Designing a minibinder against a Falkowbacteria guanylate kinase

The chosen site on guanylate kinase from Candidatus Falkowbacteria mixes nonpolar side chains with amides, charges and exposed backbone. A 64-residue binder has to cover the greasy patches while offering partners to the polar groups it takes out of water. All structures and binding changes here are computed predictions, not observations.

Target sequence: MNRLFVISGPSAVGKNTVIDGVKKMLPVVEETISCTTRAPRSGEVNSVHYYFLTDDAFKDKIAHNEFLETFTVHGMRYGTLKSEVERIQKNNHLPLAVIDVQGALCLKQHYPDTILIFIKPDSWEELERRLRARNTKPEELELRLRNAQNELMQAKFFDYQIINHTGQPAEAITEVSDVIKNTLIIDKK

Starting binder: QRGKPTREEKEAILQAQYQALLAIAVEKLRRGQATSDPEERVRLFEEKERIIAIIDEIFESALQ

A model of the two together, with the target as the first chain:
Amino acid sequence: MNRLFVISGPSAVGKNTVIDGVKKMLPVVEETISCTTRAPRSGEVNSVHYYFLTDDAFKDKIAHNEFLETFTVHGMRYGTLKSEVERIQKNNHLPLAVIDVQGALCLKQHYPDTILIFIKPDSWEELERRLRARNTKPEELELRLRNAQNELMQAKFFDYQIINHTGQPAEAITEVSDVIKNTLIIDKK
Amino acid sequence: QRGKPTREEKEAILQAQYQALLAIAVEKLRRGQATSDPEERVRLFEEKERIIAIIDEIFESALQ
């Protein structure tokens, strides 16, 4: 029985570092490629980082029931394709998706076999420091701080909460990998 | 000051509002997945996305 694993967490918490480590430790884990309506950033490649879609193409995929879940961040749409989960499962790999906090919680209630993993910072103060270091405009910083606080308040509704300690991602990588391995053991029984 | 909700009471109200809105979003996702009408599906998914955005606004306002 194959499950979908979902990772969420606030900006700057180091999700990508943890995910990259999990994929190295457990090569059977494969990350889904999300769709987005935002423009590619420097260094991003279509069908590698995202499927970059026009608004009309995204809407067409909704109309044809191609998404598991969609969400919006700052007016840009994101979604996880059903075909991405199926592709990964057909290759006998374990699908891992990165979904925003609210989309993940909504998805879990509709697809209850989903495993939700929240990546937490060591403290609010450390996350705040990272966000301040990345953002020079006061209004943008304030929005990101409020979004992060909201997301942290929802962590308790996830199946697992795992702390990514600053400078020490190996512990978080091991903990996430253990969640995945233990789920496989339970599912075989 | 008397009659104003405490911090704990404000947080409980926020959590209740959150759960109510999330339940509506979940139902719209369920209906959107189940319908055979492509136009209805688009409307339901867009409505769900708007509800998720409202959740973010409520928390943002309350944290100010």

Binder helix 1 lies along target Leu105, Cys106 and His110, while helix 2 runs from target Ile62 past Thr70 to Gln154. Each trial modifies the running best, initially the starting binder.

Trial 1. Swap in Tyr for Phe59 and the binder is predicted to bind much like the running best. Either ring, on helix 2, rests against target Asn150, Met153 and Gln154. The hydroxyl adds a hydrogen bond to Gln154, perhaps only repaying the cost of leaving water. Phe stays.

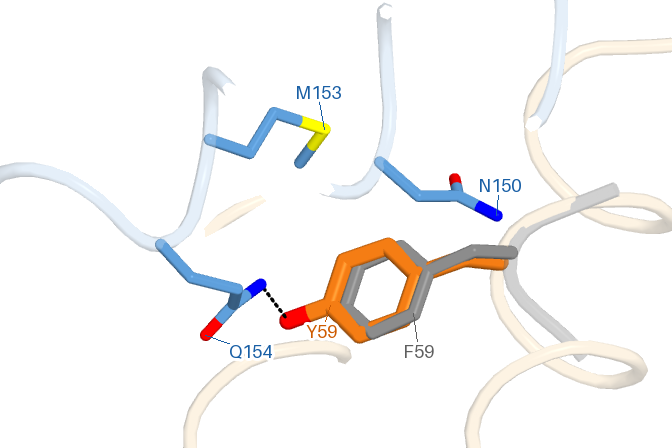
Phe59 to Tyr beside target Asn150, Met153 and Gln154, with the old side chain gray, the new one orange and target residues blue. Each close-up shows one of several predicted models, with close polar atoms joined by dashes; some don't hold up in repeat predictions, and the text doesn't count them.

Trial 2. Tyr18 to Ser, Phe45 to Arg and Phe59 to Tyr together make predicted binding far weaker, with no reliable placement on the target. Tyr18 had covered target Gln154 and Phe157, and Phe45 target Ile62 and Thr70. Since Tyr59 alone is tolerated, losing one or both of those rings is the likely cause.

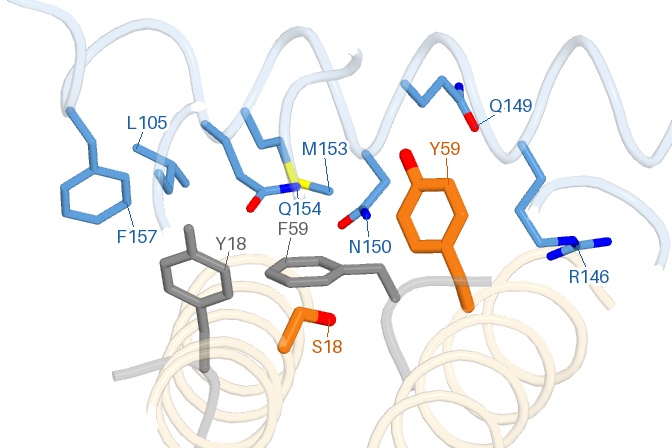
Phe59 to Tyr and Tyr18 to Ser, with target Met153, Gln154 and Phe157.

Trial 3. The Leu29 to Arg variant will presumably bind far more weakly than the running best. Leu29, on helix 1, sits against target Cys106 and His110, whereas the Arg variant finds no convincing fit. A long, charged side chain probably suits this snug spot poorly.

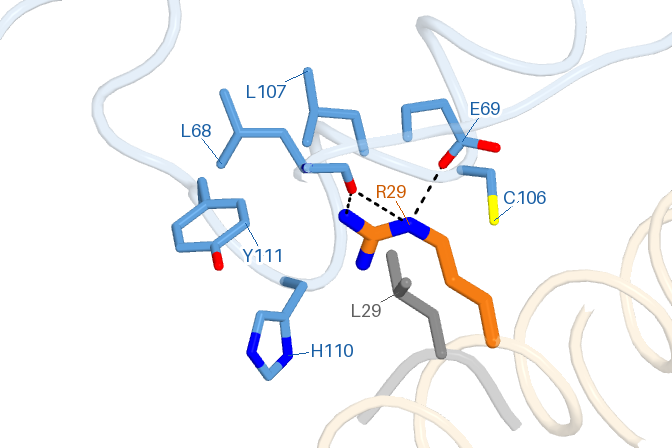
Leu29 to Arg near target Cys106 and His110.

Trial 4. Where Arg41 to Met, Ile52 to Val and Glu60 to Asp are made, predicted affinity falls steeply and the binder's position becomes uncertain. Arg41 had leaned on target Ile62 and Asn65 and hydrogen-bonded to the Ala63 backbone, a bond Met's side chain cannot supply. Ile52 had touched target Gln102, and Glu60 was peripheral. Their separate effects are unresolved.

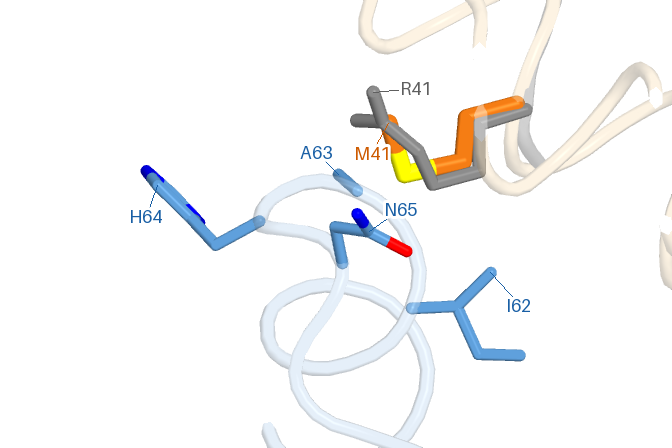
Arg41 to Met beside target Ile62, Ala63 and Asn65.

Trial 5. Swap in Glu46 to Gln, Glu49 to Thr and Leu63 to Ala, and the modelled binder ends up much weaker. It also docks differently. Both glutamates had formed salt bridges with target Arg77; now Gln46 meets target Gln102, and Thr49 meets Gln102, Asn147 and Glu151. Ala63 gives up the contact with target Gln149. Removing both charges may help unseat helix 2.

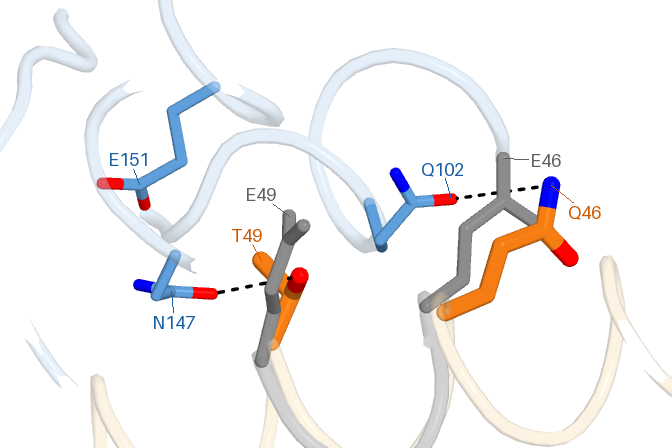
Glu49 to Thr and Glu46 to Gln, with the old binder laid onto the new pose near target Gln102, Asn147 and Glu151.

Trial 6. Here Arg30 to Leu renders the binder less sticky in the model. Both side chains lie against target His110, so the contacts do not explain the loss. Arg stays on helix 1.

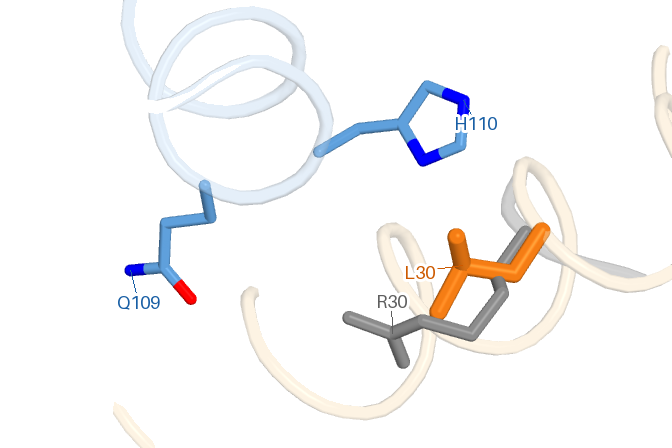
Arg30 to Leu beside target Gln109 and His110.

Trial 7. The Lys48 to Tyr variant is expected to bind more weakly than the running best. Tyr keeps the contact with target Cys106 and the hydrogen bond to the Thr70 backbone, but cannot form Lys's salt bridge with Glu69. Binder Glu46 also loses its bridge to target Arg77. Charge pairing seems more useful here than a ring.

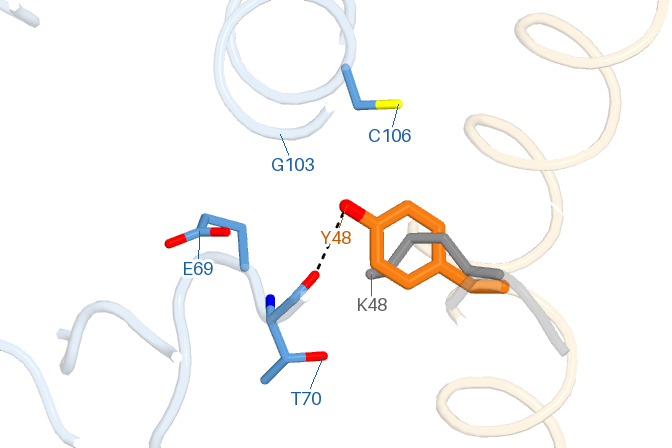
Lys48 to Tyr among target Glu69, Thr70 and Cys106.

Trial 8. With Gln33 to His, Ile52 to Gln and Glu60 to Asp, computed affinity climbs. His33 keeps Gln's hydrogen bonds to target Asn65, Lys82 and the Leu68 backbone. It drops the one to Phe67, but bonds further to Asn65 and nestles against Leu68. Gln52 adds a backbone hydrogen bond to target Gln102, while Asp60 stays peripheral. Binder Glu11 and Gln15 also reach target Met153. No single substitution can be credited, and all three carry forward as the running best.

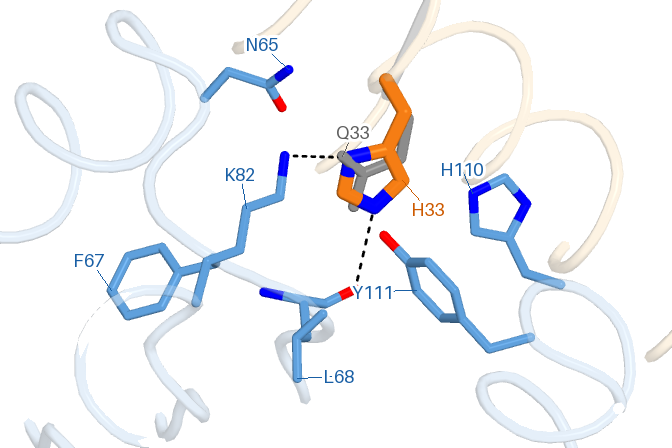
Gln33 to His among target Asn65, Leu68, Lys82 and His110.

Trial 9. Swap in Arg for Glu49 and predicted binding ends up about level with the running best. Arg keeps the hydrogen bond to target Thr72, loses the one to Thr70, and replaces the salt bridge to Arg77 with contact between like charges. New contacts elsewhere, such as binder Tyr18 on target Phe157, may compensate. Glu stays, though its bridge appears dispensable.

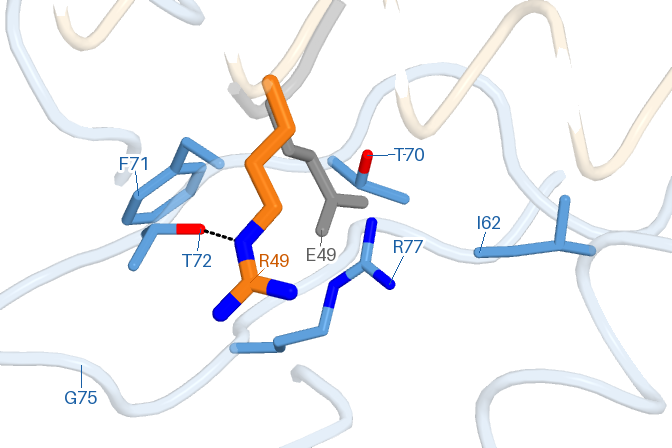
Glu49 to Arg near target Thr70, Thr72 and Arg77.

Trial 10. Arg30 to Lys, Arg41 to Lys and Phe45 to Tyr render the modelled binder far less sticky. Lys30 still touches target His110, and Tyr45 still covers target Ile62 and Thr70. Lys41, however, bonds to target Asn65 instead of the Ala63 backbone, and binder His33 loses its bonds to Asn65. These conservative changes may collectively disturb the network around that loop.

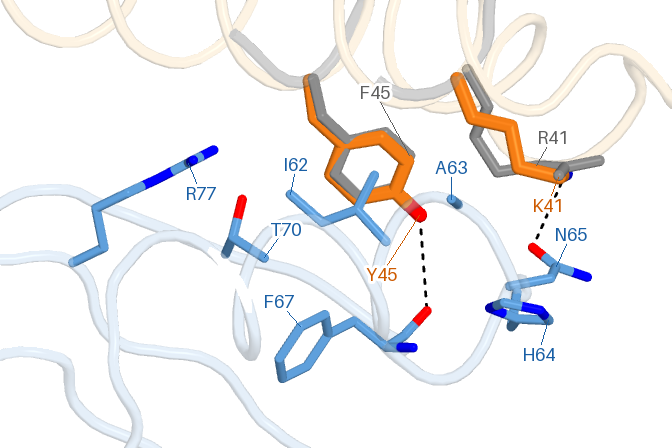
Arg41 to Lys and Phe45 to Tyr, with target Ile62, Ala63, Asn65 and Thr70.

Trial 11. The variant combining His33 to Asn, Lys48 to Tyr and Ile55 to Ser will presumably bind far more weakly. Asn33 only grazes target Asn65 and Lys82, apparently too short to sustain the hydrogen bonds. Tyr48, already unfavorable alone, again forfeits the bridge to target Glu69. Ser55 trades packing against target Gln102 for a hydrogen bond.

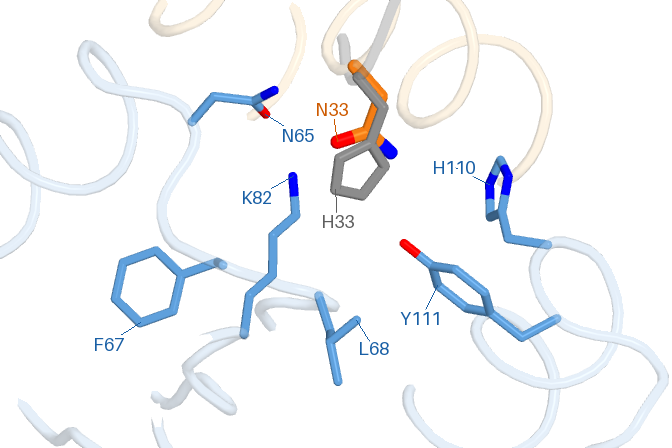
His33 to Asn near target Asn65, Leu68 and Lys82.

Trial 12. Where Gln15 to Met, Leu29 to Lys and Leu63 to Gly are made, predicted affinity drops sharply. Met15 keeps target Phe157 but loses Met153, and Gly63 lets go of target Arg146. Lys29 leaves target His110, forming a salt bridge with Glu69 and a hydrogen bond to the Leu68 backbone. The result fits a preference for nonpolar packing at 29, without isolating it.

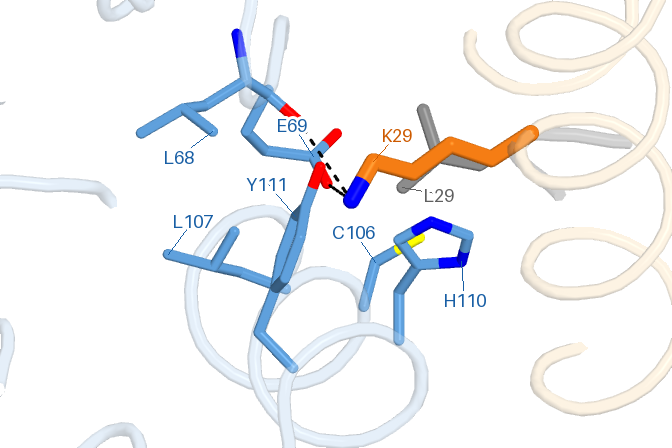
Leu29 to Lys among target Leu68, Glu69, Cys106 and His110.

Trial 13. Swap in Leu29 to Thr, Ile55 to Leu and Asp60 to Glu, and the binder ends up far weaker in the model. Thr29 still touches target Cys106 and His110, Leu55 still meets target Gln102, and Glu60 remains marginal. These contacts explain little, though binder Leu22 loses target Cys106, and the smaller Thr may fill Leu's space poorly.

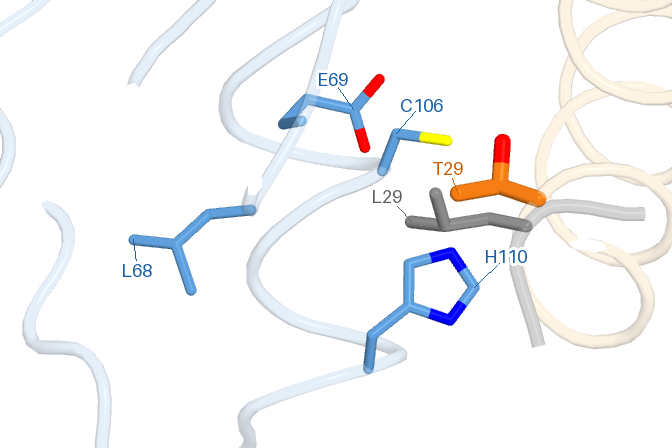
Leu29 to Thr beside target Cys106 and His110.

Trial 14. Glu11 to Asn, Arg41 to Pro and Gln64 to Thr leave the binder much less sticky by prediction, with no dependable docking. Glu11 had touched target Met153, and Gln64 only brushed target Arg146. Pro41 is the likeliest culprit, since it cannot reproduce Arg's bond to the target Ala63 backbone and may distort helix 2.

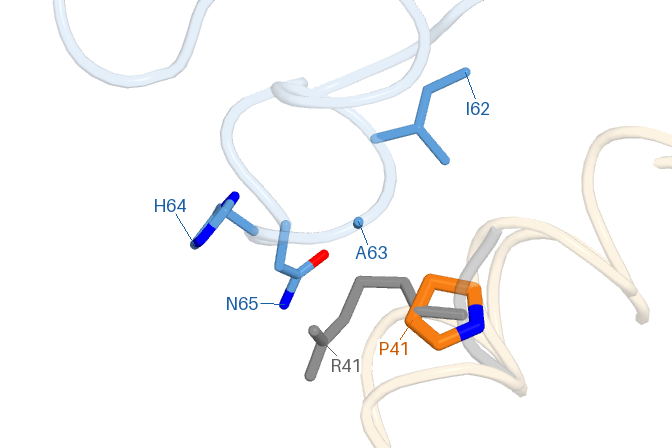
Arg41 to Pro near target Ile62, Ala63 and Asn65.

Trial 15. The Asp56 to Thr variant is expected to bind more strongly than the running best. Asp's hydrogen bond to target Gln102 gives way to a backbone hydrogen bond with Asn150. Binder Gln52 now bonds to target Glu69, and binder Tyr18 regains target Phe157. A neutral residue may be easier to bury here, letting helix 2 settle. Thr56 joins the running best.

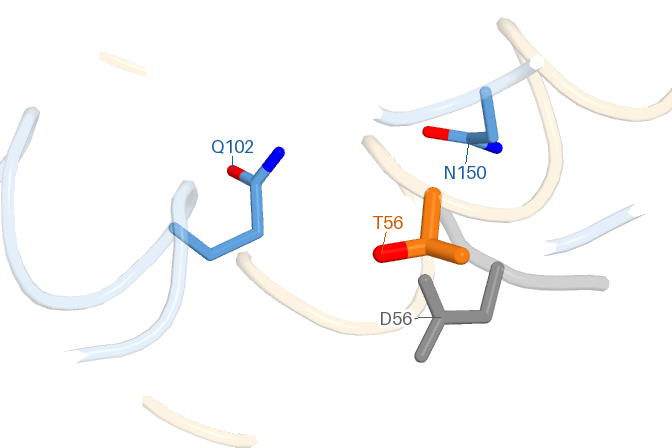
Asp56 to Thr with target Gln102 and Asn150.

Trial 16. Where Leu22 to Tyr is made, computed affinity slips. Tyr retains the contacts with target Leu105, Cys106 and Gln109 and adds a hydrogen bond to the Leu105 backbone. Yet binder Gln15, Tyr18 and Leu29 lose target Phe157, Leu105 and His110, respectively, suggesting that the bulkier ring nudges helix 1 aside. Leu stays.

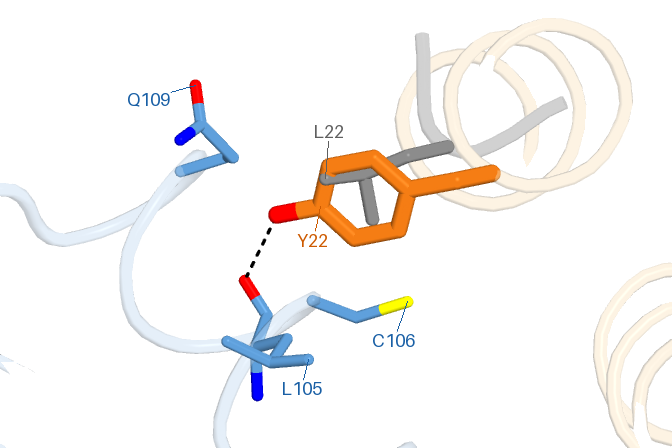
Leu22 to Tyr against target Leu105, Cys106 and Gln109.

The best design overall comes from trial 15 and carries Gln33 to His, Ile52 to Gln, Asp56 to Thr and Glu60 to Asp. It is predicted to bind far better than the starting binder, with a confidently modelled interface.

Final binder: QRGKPTREEKEAILQAQYQALLAIAVEKLRRGHATSDPEERVRLFEEKERIQAIITEIFDSALQ

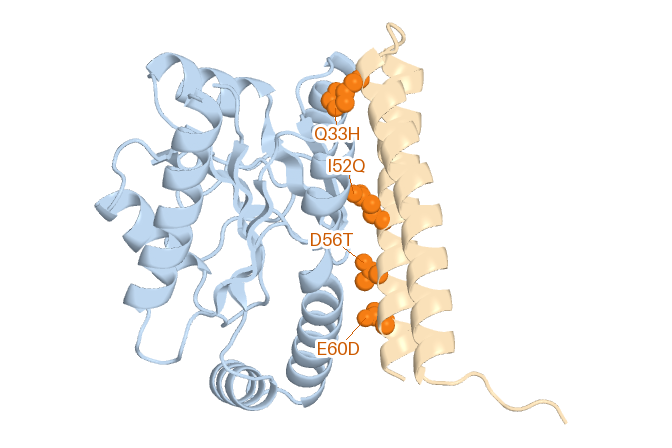
The final complex, with the target pale blue, the binder pale orange and side chains that differ from the start as orange spheres.

On helix 1, the predictions favor Leu at 22 and 29 over the target's Cys106 patch, Arg30 beside target His110, and His33 reaching target Asn65 and Lys82. On helix 2, they favor Arg41 at the target Ala63 backbone, Lys48 paired with target Glu69, Gln52 by target Gln102, and neutral Thr56 by target Asn150. The rings of Tyr18 and Phe45 look worth keeping, as does an acid facing target Arg77. Support for positions 18, 33, 41, 45 and 52 comes only from combined substitutions. Position 59 accepts Phe or Tyr, and 49 tolerates Arg.

The predictions argue against positive charge at 29, Leu at 30, Tyr at 22 or 48 and, less directly, proline within helix 2. An extra hydrogen bond is no guarantee of better predicted binding, especially when it costs packing elsewhere.